# Nanobody designs against RNA polymerase subunit omega

The target is DNA-directed RNA polymerase subunit omega from Shewanella frigidimarina.

Target sequence: MARVTVEDAVNKIGNRFDMILVAARRARQIAVQGKEPMVDEMNDKPTVVALREIELGLVTSNTLDADERQTVREREAAEIAAVAAIAEGRVL

Starting nanobody, numbered sequentially along the chain: QVQLQESGGGLVQAGGSLRLSCAASGSTISDYPVTWYRQAPGKQREWVATMNSEGRTEYASSVEGRFTLSRDNAKNTVYLQMNSLKPEDTAVYYCNLNVDGVQYWGQGTQVTVSS

The two are predicted to dock like this:
């Protein structure tokens, strides 16, 4: 009879919850934020698409964090460029 | 800094072939996922194909069997071989490199397929 230790059970449950949370976060990127899927959508729900991305190693909590930081930086840079263009147009 | 340069686009007759290239500098392309997208005029950008860091490939159903991803690690380049091209393949094709979540994009290469 195989014995599952408390640590084994916690790691398995924790890893499953972490995967579900990562999948839910990625699904919102696709469905709400318009982020590009990296796999075939196949008329699947966004959470199923996200799980396939995770299985291929395309998405983790760390990649989502880095993606969001890059998105914020790009938006800020575009705002700075837009302000600079307005200021340049004021100089005659 | 990581830069991608796409090339190989052009005008081709239906049934013809093109090979797109995505050459990377500042990062090793074979260590990270590479994805091709395309966008036709007036349409949303769509996923075409992905190669993950281990070399596994996935293709959109609309291109499977006609398009093939490959890579040349010595040239730090990923290729998209496009065979049996159709007018509906006409689009700007974009290469994307996912470096641990940081997305790098090329400027796109135009593919036009005439009937």
């Amino acid at each position: 009879m195989a014995r599952v230790t408390v640590e084994d059970a916690v790691n398995k449950i924790g890893n499953r919850f972490d995967m579900i949370l990562v999948a839910a976060r990625r699904a919102r990127q696709i469905a709400v934020q318009g982020k590009e899927p990296m796999v075939d959508e196949m008329n699947d729900k966004p959470t199923v698409v996200a799980l396939r991305e995770i299985e291929l190693g395309l998405v983790t909590s760390n990649t989502l964090d880095a993606d969001e930081r890059q998105t914020v930086r790009e938006r800020e840079a575009a705002e700075i460029a837009a302000v600079a263009a307005i200021a340049e147009g004021r100089v005659l | 800094q990581v830069q991608l340069q796409e090339s190989g686009g052009g005008l081709v007759q239906a049934g013809g072939s093109l090979r797109l290239s995505c050459a990377a500098s500042g990062s090793t392309i074979s260590d990270y996922p590479v994805t091709w997208y395309r966008q036709a005029p007036g349409k949303q950008r769509e996923w075409v194909a992905t190669m993950n860091s281990e070399g596994r490939t996935e293709y959109a159903s609309s291109v499977e069997g006609r398009f093939t991803l490959s890579r040349d690690n010595a040239k730090n380049t990923v290729y998209l071989q496009m065979n049996s091209l159709k007018p509906e393949d006409t689009a700007v094709y974009y290469c994307n490199l996912n470096v641990d979540g940081v997305q790098y994009w090329g400027q796109g290469t135009q593919v036009t397929v005439s009937s």

All structures and changes in binding described here are computed predictions, and none has been checked by measurement.

1. The first design mutates threonine 35 to methionine in CDR1, where the threonine only grazes the target's Met38. Predicted affinity is higher, and this becomes the baseline. Met35 rests against Met38, probably because its longer, nonpolar side chain spans a gap that threonine leaves open. The binder's Val102 also gains contact with target Ala66 and Gln70.

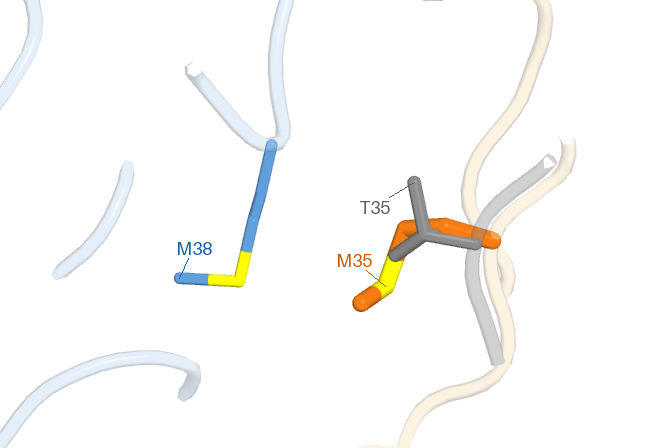
Threonine 35 to methionine beside target Met38, with the old side chain in gray, the new one in orange and target residues in blue. The close-ups each come from a single predicted structure, whose polar contacts are dashed; the text goes by what most predictions agree on, which may be fewer bonds.

2. Two CDR2 mutations come together: threonine 50 to serine and glutamate 58 to alanine. Thr50 hydrogen-bonds to the backbone of target Met38 and touches target Leu58, while Glu58 lies against target Leu56. The pair underperforms badly in silico. Ser50 keeps the hydrogen bond but loses Leu58, Ala58 scarcely reaches Leu56, and the binder's Val102 leaves Ala66. Trimming both side chains likely uncovers the leucines.

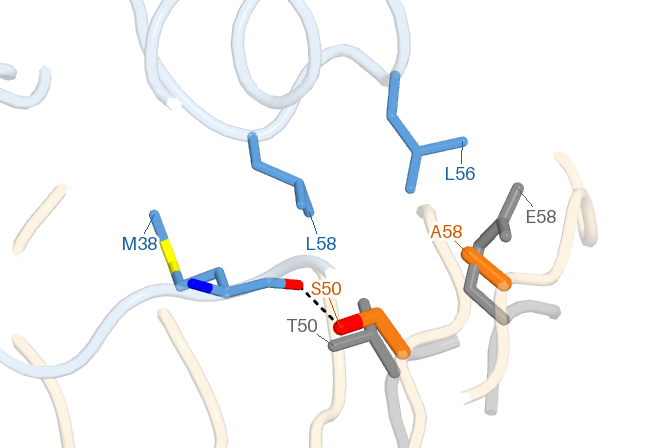
Threonine 50 to serine and glutamate 58 to alanine, with target Met38, Leu56 and Leu58.

3. In CDR3, glycine 101 to serine adds a side chain where the binder brushes target Thr63 and Asp67. This is predicted to be very harmful. Ser101 meets Asp67, the binder's Arg45 forms a salt bridge with Glu36 and its Asn98 reaches Met38, while Val102 loses Ala66. The added contacts do not explain the result; the loop may need glycine's flexibility or small size.

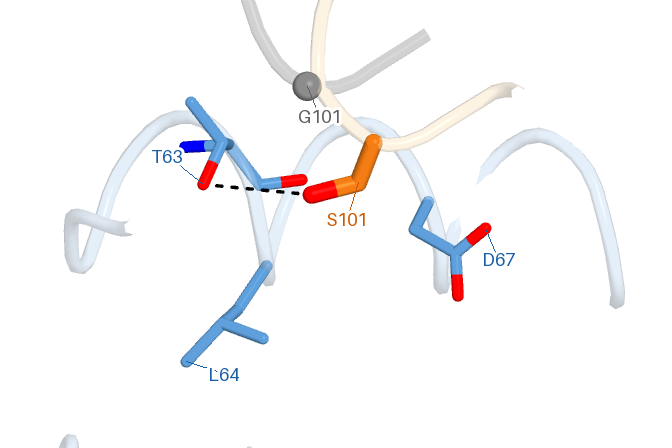
Glycine 101 to serine, with target Thr63, Leu64 and Asp67.

4. Glutamate 58 to phenylalanine places an aromatic ring where the binder meets target Leu56. Predicted affinity is much lower. Phe58 still touches Leu56, and the Arg45 and Asn98 contacts of design 3 appear again, but the binder's Arg56 loses its salt bridge to target Glu55 and Val102 loses Ala66. The rigid ring may disturb the neighboring arginine.

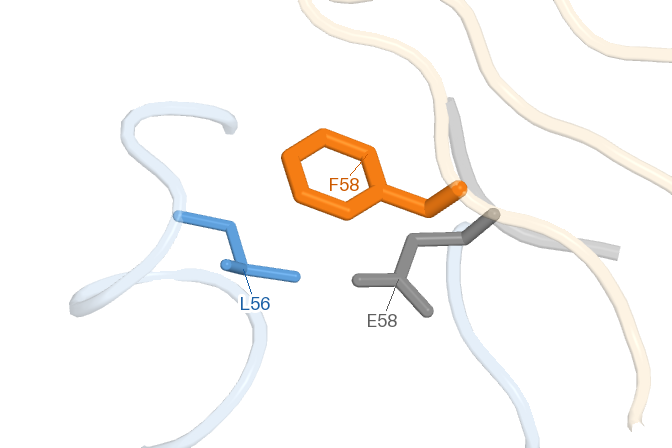
Glutamate 58 to phenylalanine beside target Leu56.

5. Threonine 50 to serine is tested alone, removing a methyl group from the residue that links target Met38 and Leu58. It underperforms the baseline in silico. The backbone hydrogen bond survives and the Leu58 contact goes, which suggests that the methyl supplies useful packing. The penalty is smaller than in design 2, so Ala58 probably added to that loss.

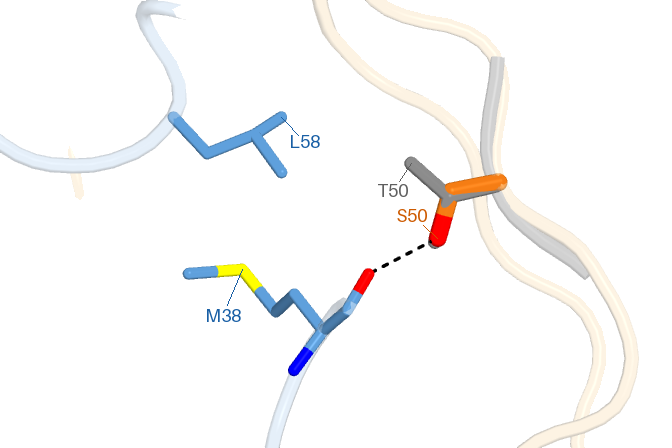
Threonine 50 to serine, with target Met38 and Leu58.

6. This design combines glutamate 58 to phenylalanine, beside target Leu56, with aspartate 100 to asparagine in CDR3, where the aspartate skims target Asn62, Thr63 and Ala66. The combination is predicted to be harmful. Phe58 stays on Leu56, and the binder again gains the Arg45 salt bridge while losing that of Arg56. Asn100 makes only faint contact with Thr63 and Ala66. The drop is milder than with Phe58 alone, so neutralizing position 100 may help near this acidic helix.

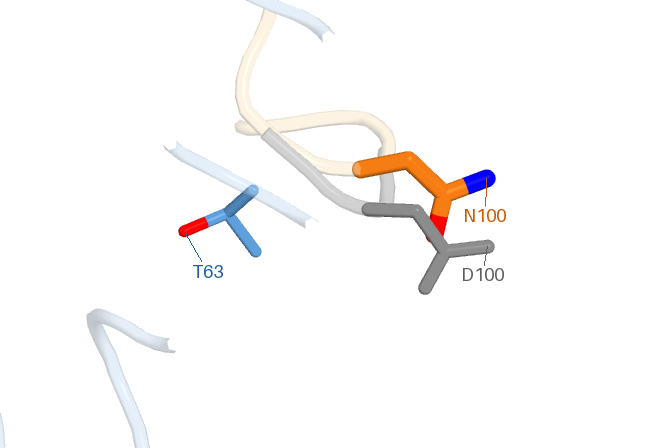
Aspartate 100 to asparagine beside target Thr63.

7. Aspartate 100 to asparagine is next paired with glutamine 103 to aspartate. Both original residues are peripheral, Asp100 near target Asn62, Thr63 and Ala66, and Gln103 near target Met38. The design outperforms the baseline in silico and replaces it. Asn100 lightly touches Thr63, Ala66 and Asp67, and Asp103 grazes Lys35. The binder's Arg45 pairs with Glu36 and Asn98 meets Met38, while Val102 gives up Ala66. Moving a negative charge away from Asp67 and toward Lys35 is a plausible benefit, though neither mutation can be credited alone. The Arg45 and Asn98 contacts also occur in weaker designs.

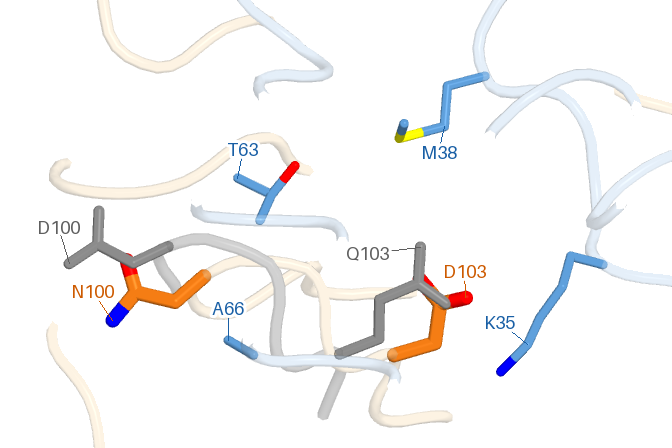
Aspartate 100 to asparagine and glutamine 103 to aspartate, with target Lys35, Met38, Thr63 and Ala66.

8. The mutations here are asparagine 52 to serine and asparagine 100 to serine. Asn52, in CDR2, hydrogen-bonds to the backbone of target Leu56, and Asn100 sits loosely by target Thr63, Ala66 and Asp67. Predicted affinity is lower. Ser100 keeps the same light contacts, whereas Ser52 loses the hydrogen bond and just brushes Leu56 and Leu58, making it the likelier cause.

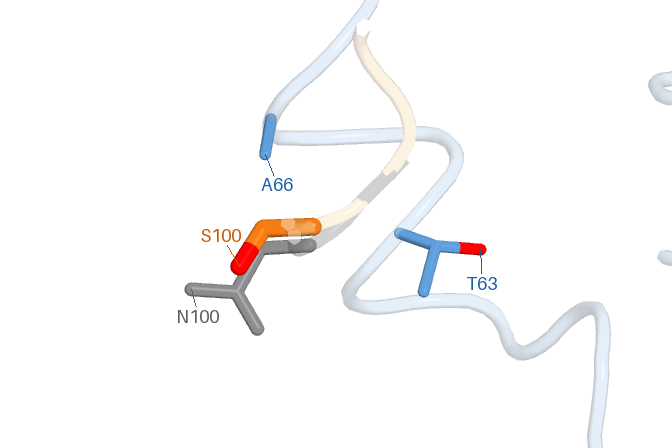
Asparagine 100 to serine, with target Thr63 and Ala66.

9. Asparagine 52 to glutamate replaces the hydrogen-bond partner of target Leu56, and valine 102 to threonine alters the CDR3 residue lying on target Gln70. Together they are predicted to be severely harmful. The complex cannot be modelled reliably, so the new contacts are unknown. Glutamate cannot donate a hydrogen bond to a backbone carbonyl and may be repelled by target Glu55, but its effect is not separated from that of Thr102.

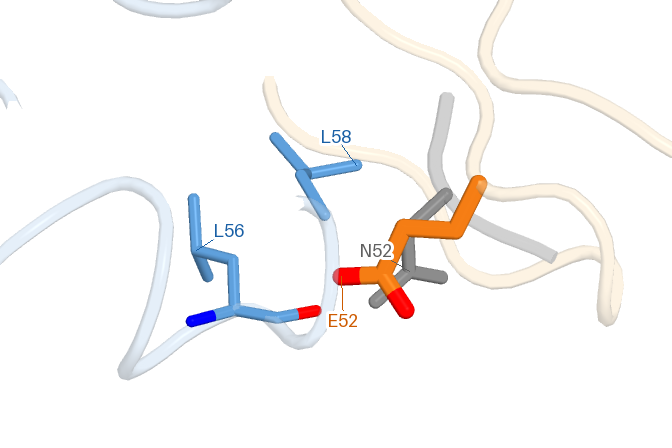
Asparagine 52 to glutamate, with target Leu56 and Leu58.

10. Threonine 50 to glycine removes the side chain between target Met38 and Leu58. Predicted affinity is far lower, and no dependable binding arrangement emerges. Glycine has neither hydroxyl nor methyl, so it presumably leaves a cavity and may loosen the strand.

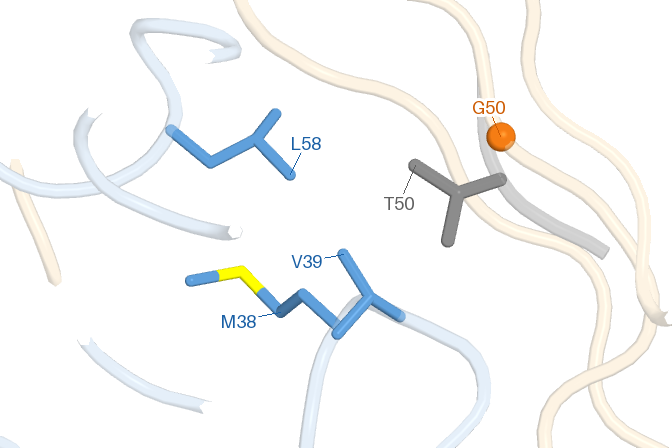
Threonine 50 to glycine, with target Met38, Val39 and Leu58.

11. Threonine 50 to phenylalanine puts a large hydrophobic group at the same Met38 and Leu58 contact. It underperforms by a wide margin in silico. Phe50 lies against target Leu56 instead, and both its own backbone hydrogen bond and that of the binder's Asn52 are lost. The ring appears too bulky for the space.

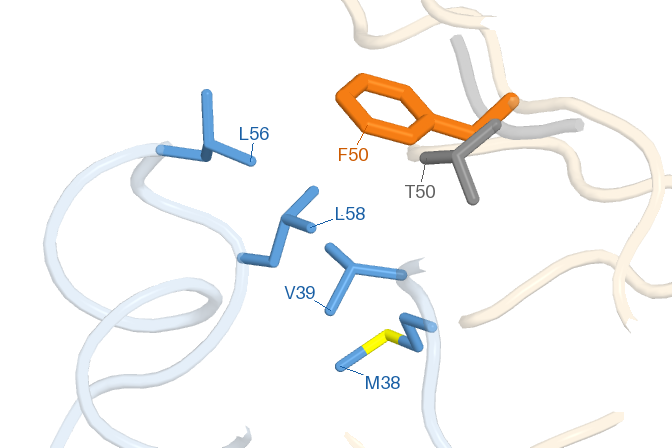
Threonine 50 to phenylalanine, with target Met38, Val39, Leu56 and Leu58.

12. Threonine 50 to asparagine offers target Met38 and Leu58 an amide in place of the hydroxyl and methyl. The mutation is predicted to be harmful. Asn50 still bonds to the Met38 backbone but loses Leu58, and the binder's Asn52, Arg56 and Glu58 all come away from target Leu56. A different shape here seems to shift the rest of CDR2.

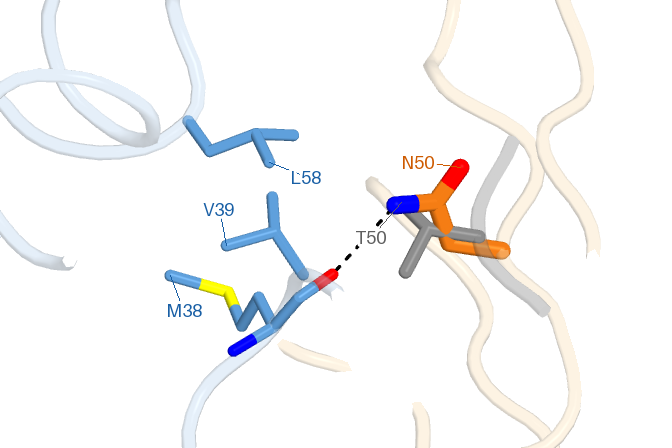
Threonine 50 to asparagine, with target Met38, Val39 and Leu58.

13. Asparagine 52 to serine, on its own, shortens the residue bonded to the backbone of target Leu56. Predicted affinity is lower. Ser52 only skims Leu56 and Leu58, and is probably too short to make the bond. This mutation is enough to account for design 8, with no clear effect from Ser100.

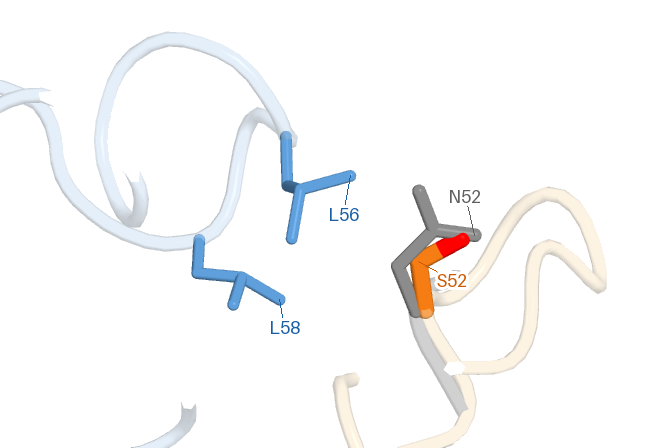
Asparagine 52 to serine, with target Leu56 and Leu58.

14. Proline 33 to valine changes the CDR1 residue resting on target Leu58. The design underperforms heavily in silico, and its placement on the target is too uncertain to read contacts from. Valine is also small and nonpolar, so proline's ring shape or its restraint on the backbone may be what matters.

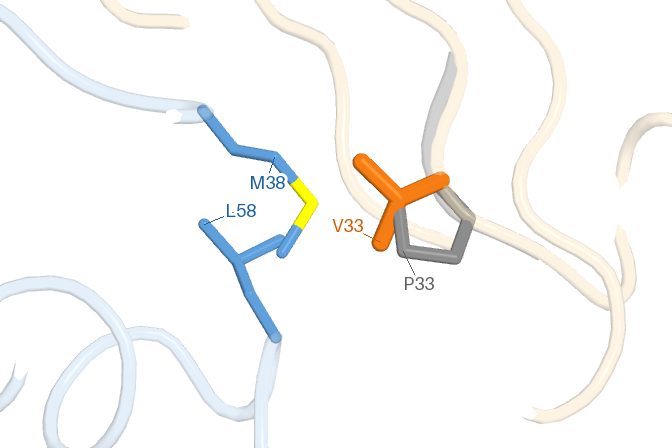
Proline 33 to valine, laid onto the baseline's pose, with target Met38 and Leu58.

15. Glutamate 58 to leucine and valine 102 to isoleucine change the residues against target Leu56 and Gln70, respectively. The pair is predicted to be harmless, performing about as well as the baseline, which is retained. Leu58 of the binder touches target Val39 as well as Leu56, Ile102 stays on Gln70, and the Arg56 salt bridge survives. Unless the two effects cancel, position 58 seems to need a medium-sized, flexible side chain more than a charge.

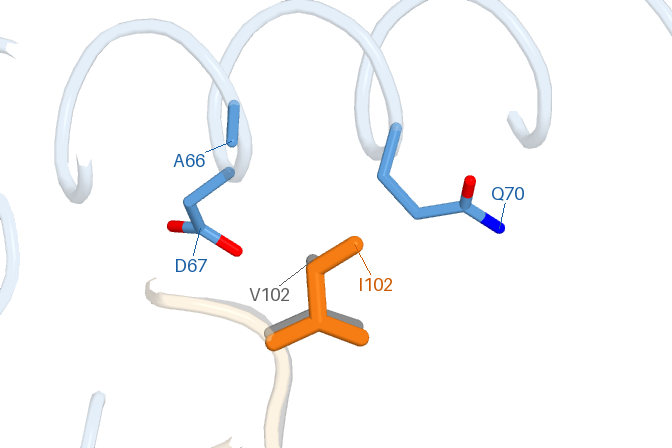
Valine 102 to isoleucine, with target Ala66, Asp67 and Gln70.

16. Asparagine 52 to glutamate, at the bond to target Leu56, is combined with asparagine 98 to tyrosine, at the CDR3 contact with target Met38. Predicted affinity is much lower, and the model gives no trustworthy complex. Glu52 is shared with design 9, which makes it a suspect, although tyrosine could also crowd Met38.

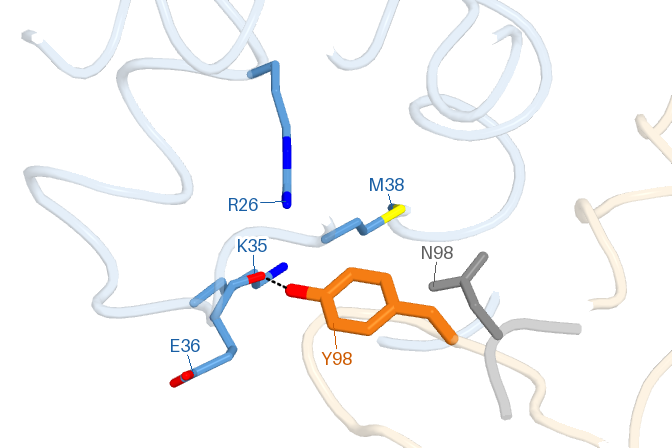
Asparagine 98 to tyrosine, with target Arg26, Lys35, Glu36 and Met38.

17. Valine 102 to arginine puts a long, positive side chain where valine touches target Gln70. It is predicted to be helpful and becomes the baseline. Arg102 keeps the Gln70 contact, forms salt bridges with target Asp67 and Glu74, and hydrogen-bonds to Thr71. These residues line one face of a helix, and matching their charge apparently outweighs the repulsion from nearby target Lys35.

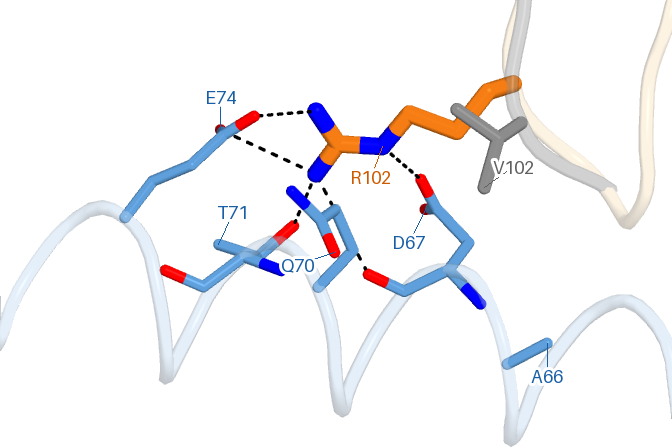
Valine 102 to arginine, with target Ala66, Asp67, Gln70, Thr71 and Glu74.

18. Threonine 50 to arginine brings a long, charged side chain to the contact with target Met38 and Leu58. It greatly underperforms the baseline in silico. Arg50 preserves both interactions, yet the binder's Asn52, Arg56 and Glu58 lose their hold on target Leu56. Its bulk likely pushes CDR2 away.

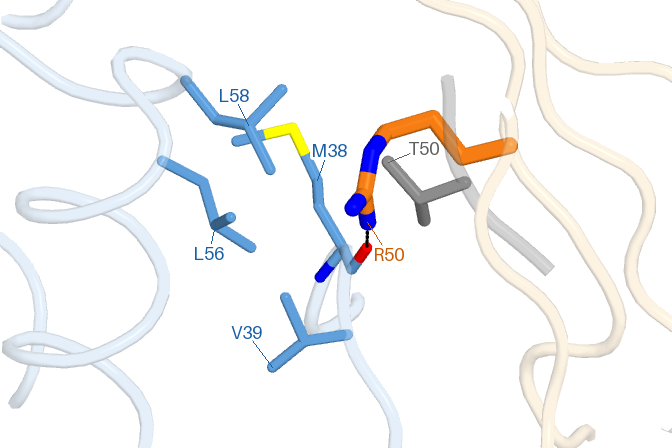
Threonine 50 to arginine, with target Met38, Val39, Leu56 and Leu58.

The best design overall is design 17, which carries Met35, Asn100, Arg102 and Asp103. Its predicted affinity is far higher than that of the starting nanobody, and its interface is modelled with confidence.

Final sequence: QVQLQESGGGLVQAGGSLRLSCAASGSTISDYPVMWYRQAPGKQREWVATMNSEGRTEYASSVEGRFTLSRDNAKNTVYLQMNSLKPEDTAVYYCNLNVNGRDYWGQGTQVTVSS

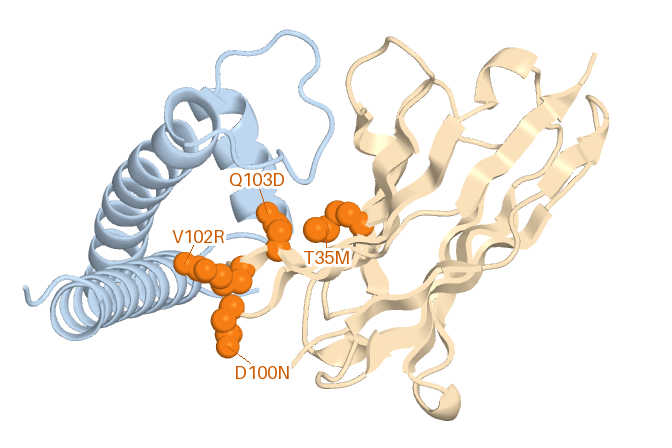
The final complex, with the target in pale blue, the binder in pale orange and the mutated side chains as orange spheres.

The predictions favor a binder that covers three parts of this target. On the target loop from Glu36 to Asp40, they favor a long nonpolar residue, binder Met35, against Met38, with Asn98 alongside. The binder's framework supplies much of the rest: Tyr37 and Trp47 bond to the loop's backbone, Trp105 lies against Glu36, and Arg45 pairs with it. None of these framework residues is varied here.

Around target Leu56 and Leu58, the predictions favor a close fit and intact backbone hydrogen bonds. Binder position 50 prefers threonine, whose hydroxyl and methyl suit both partners without displacing CDR2. Pro33 and Asn52 are best kept, as is the salt bridge from Arg56 to target Glu55. Binder position 58 accepts glutamate and probably leucine.

Along the target helix from Asp67 to Glu74, they favor arginine at binder position 102, with glycine at 101 and, less certainly, a neutral residue at 100 and aspartate at 103. They argue against resizing position 50, a short or acidic residue at 52, alanine or phenylalanine at 58, and any new contact that costs the binder its hold on target Leu56.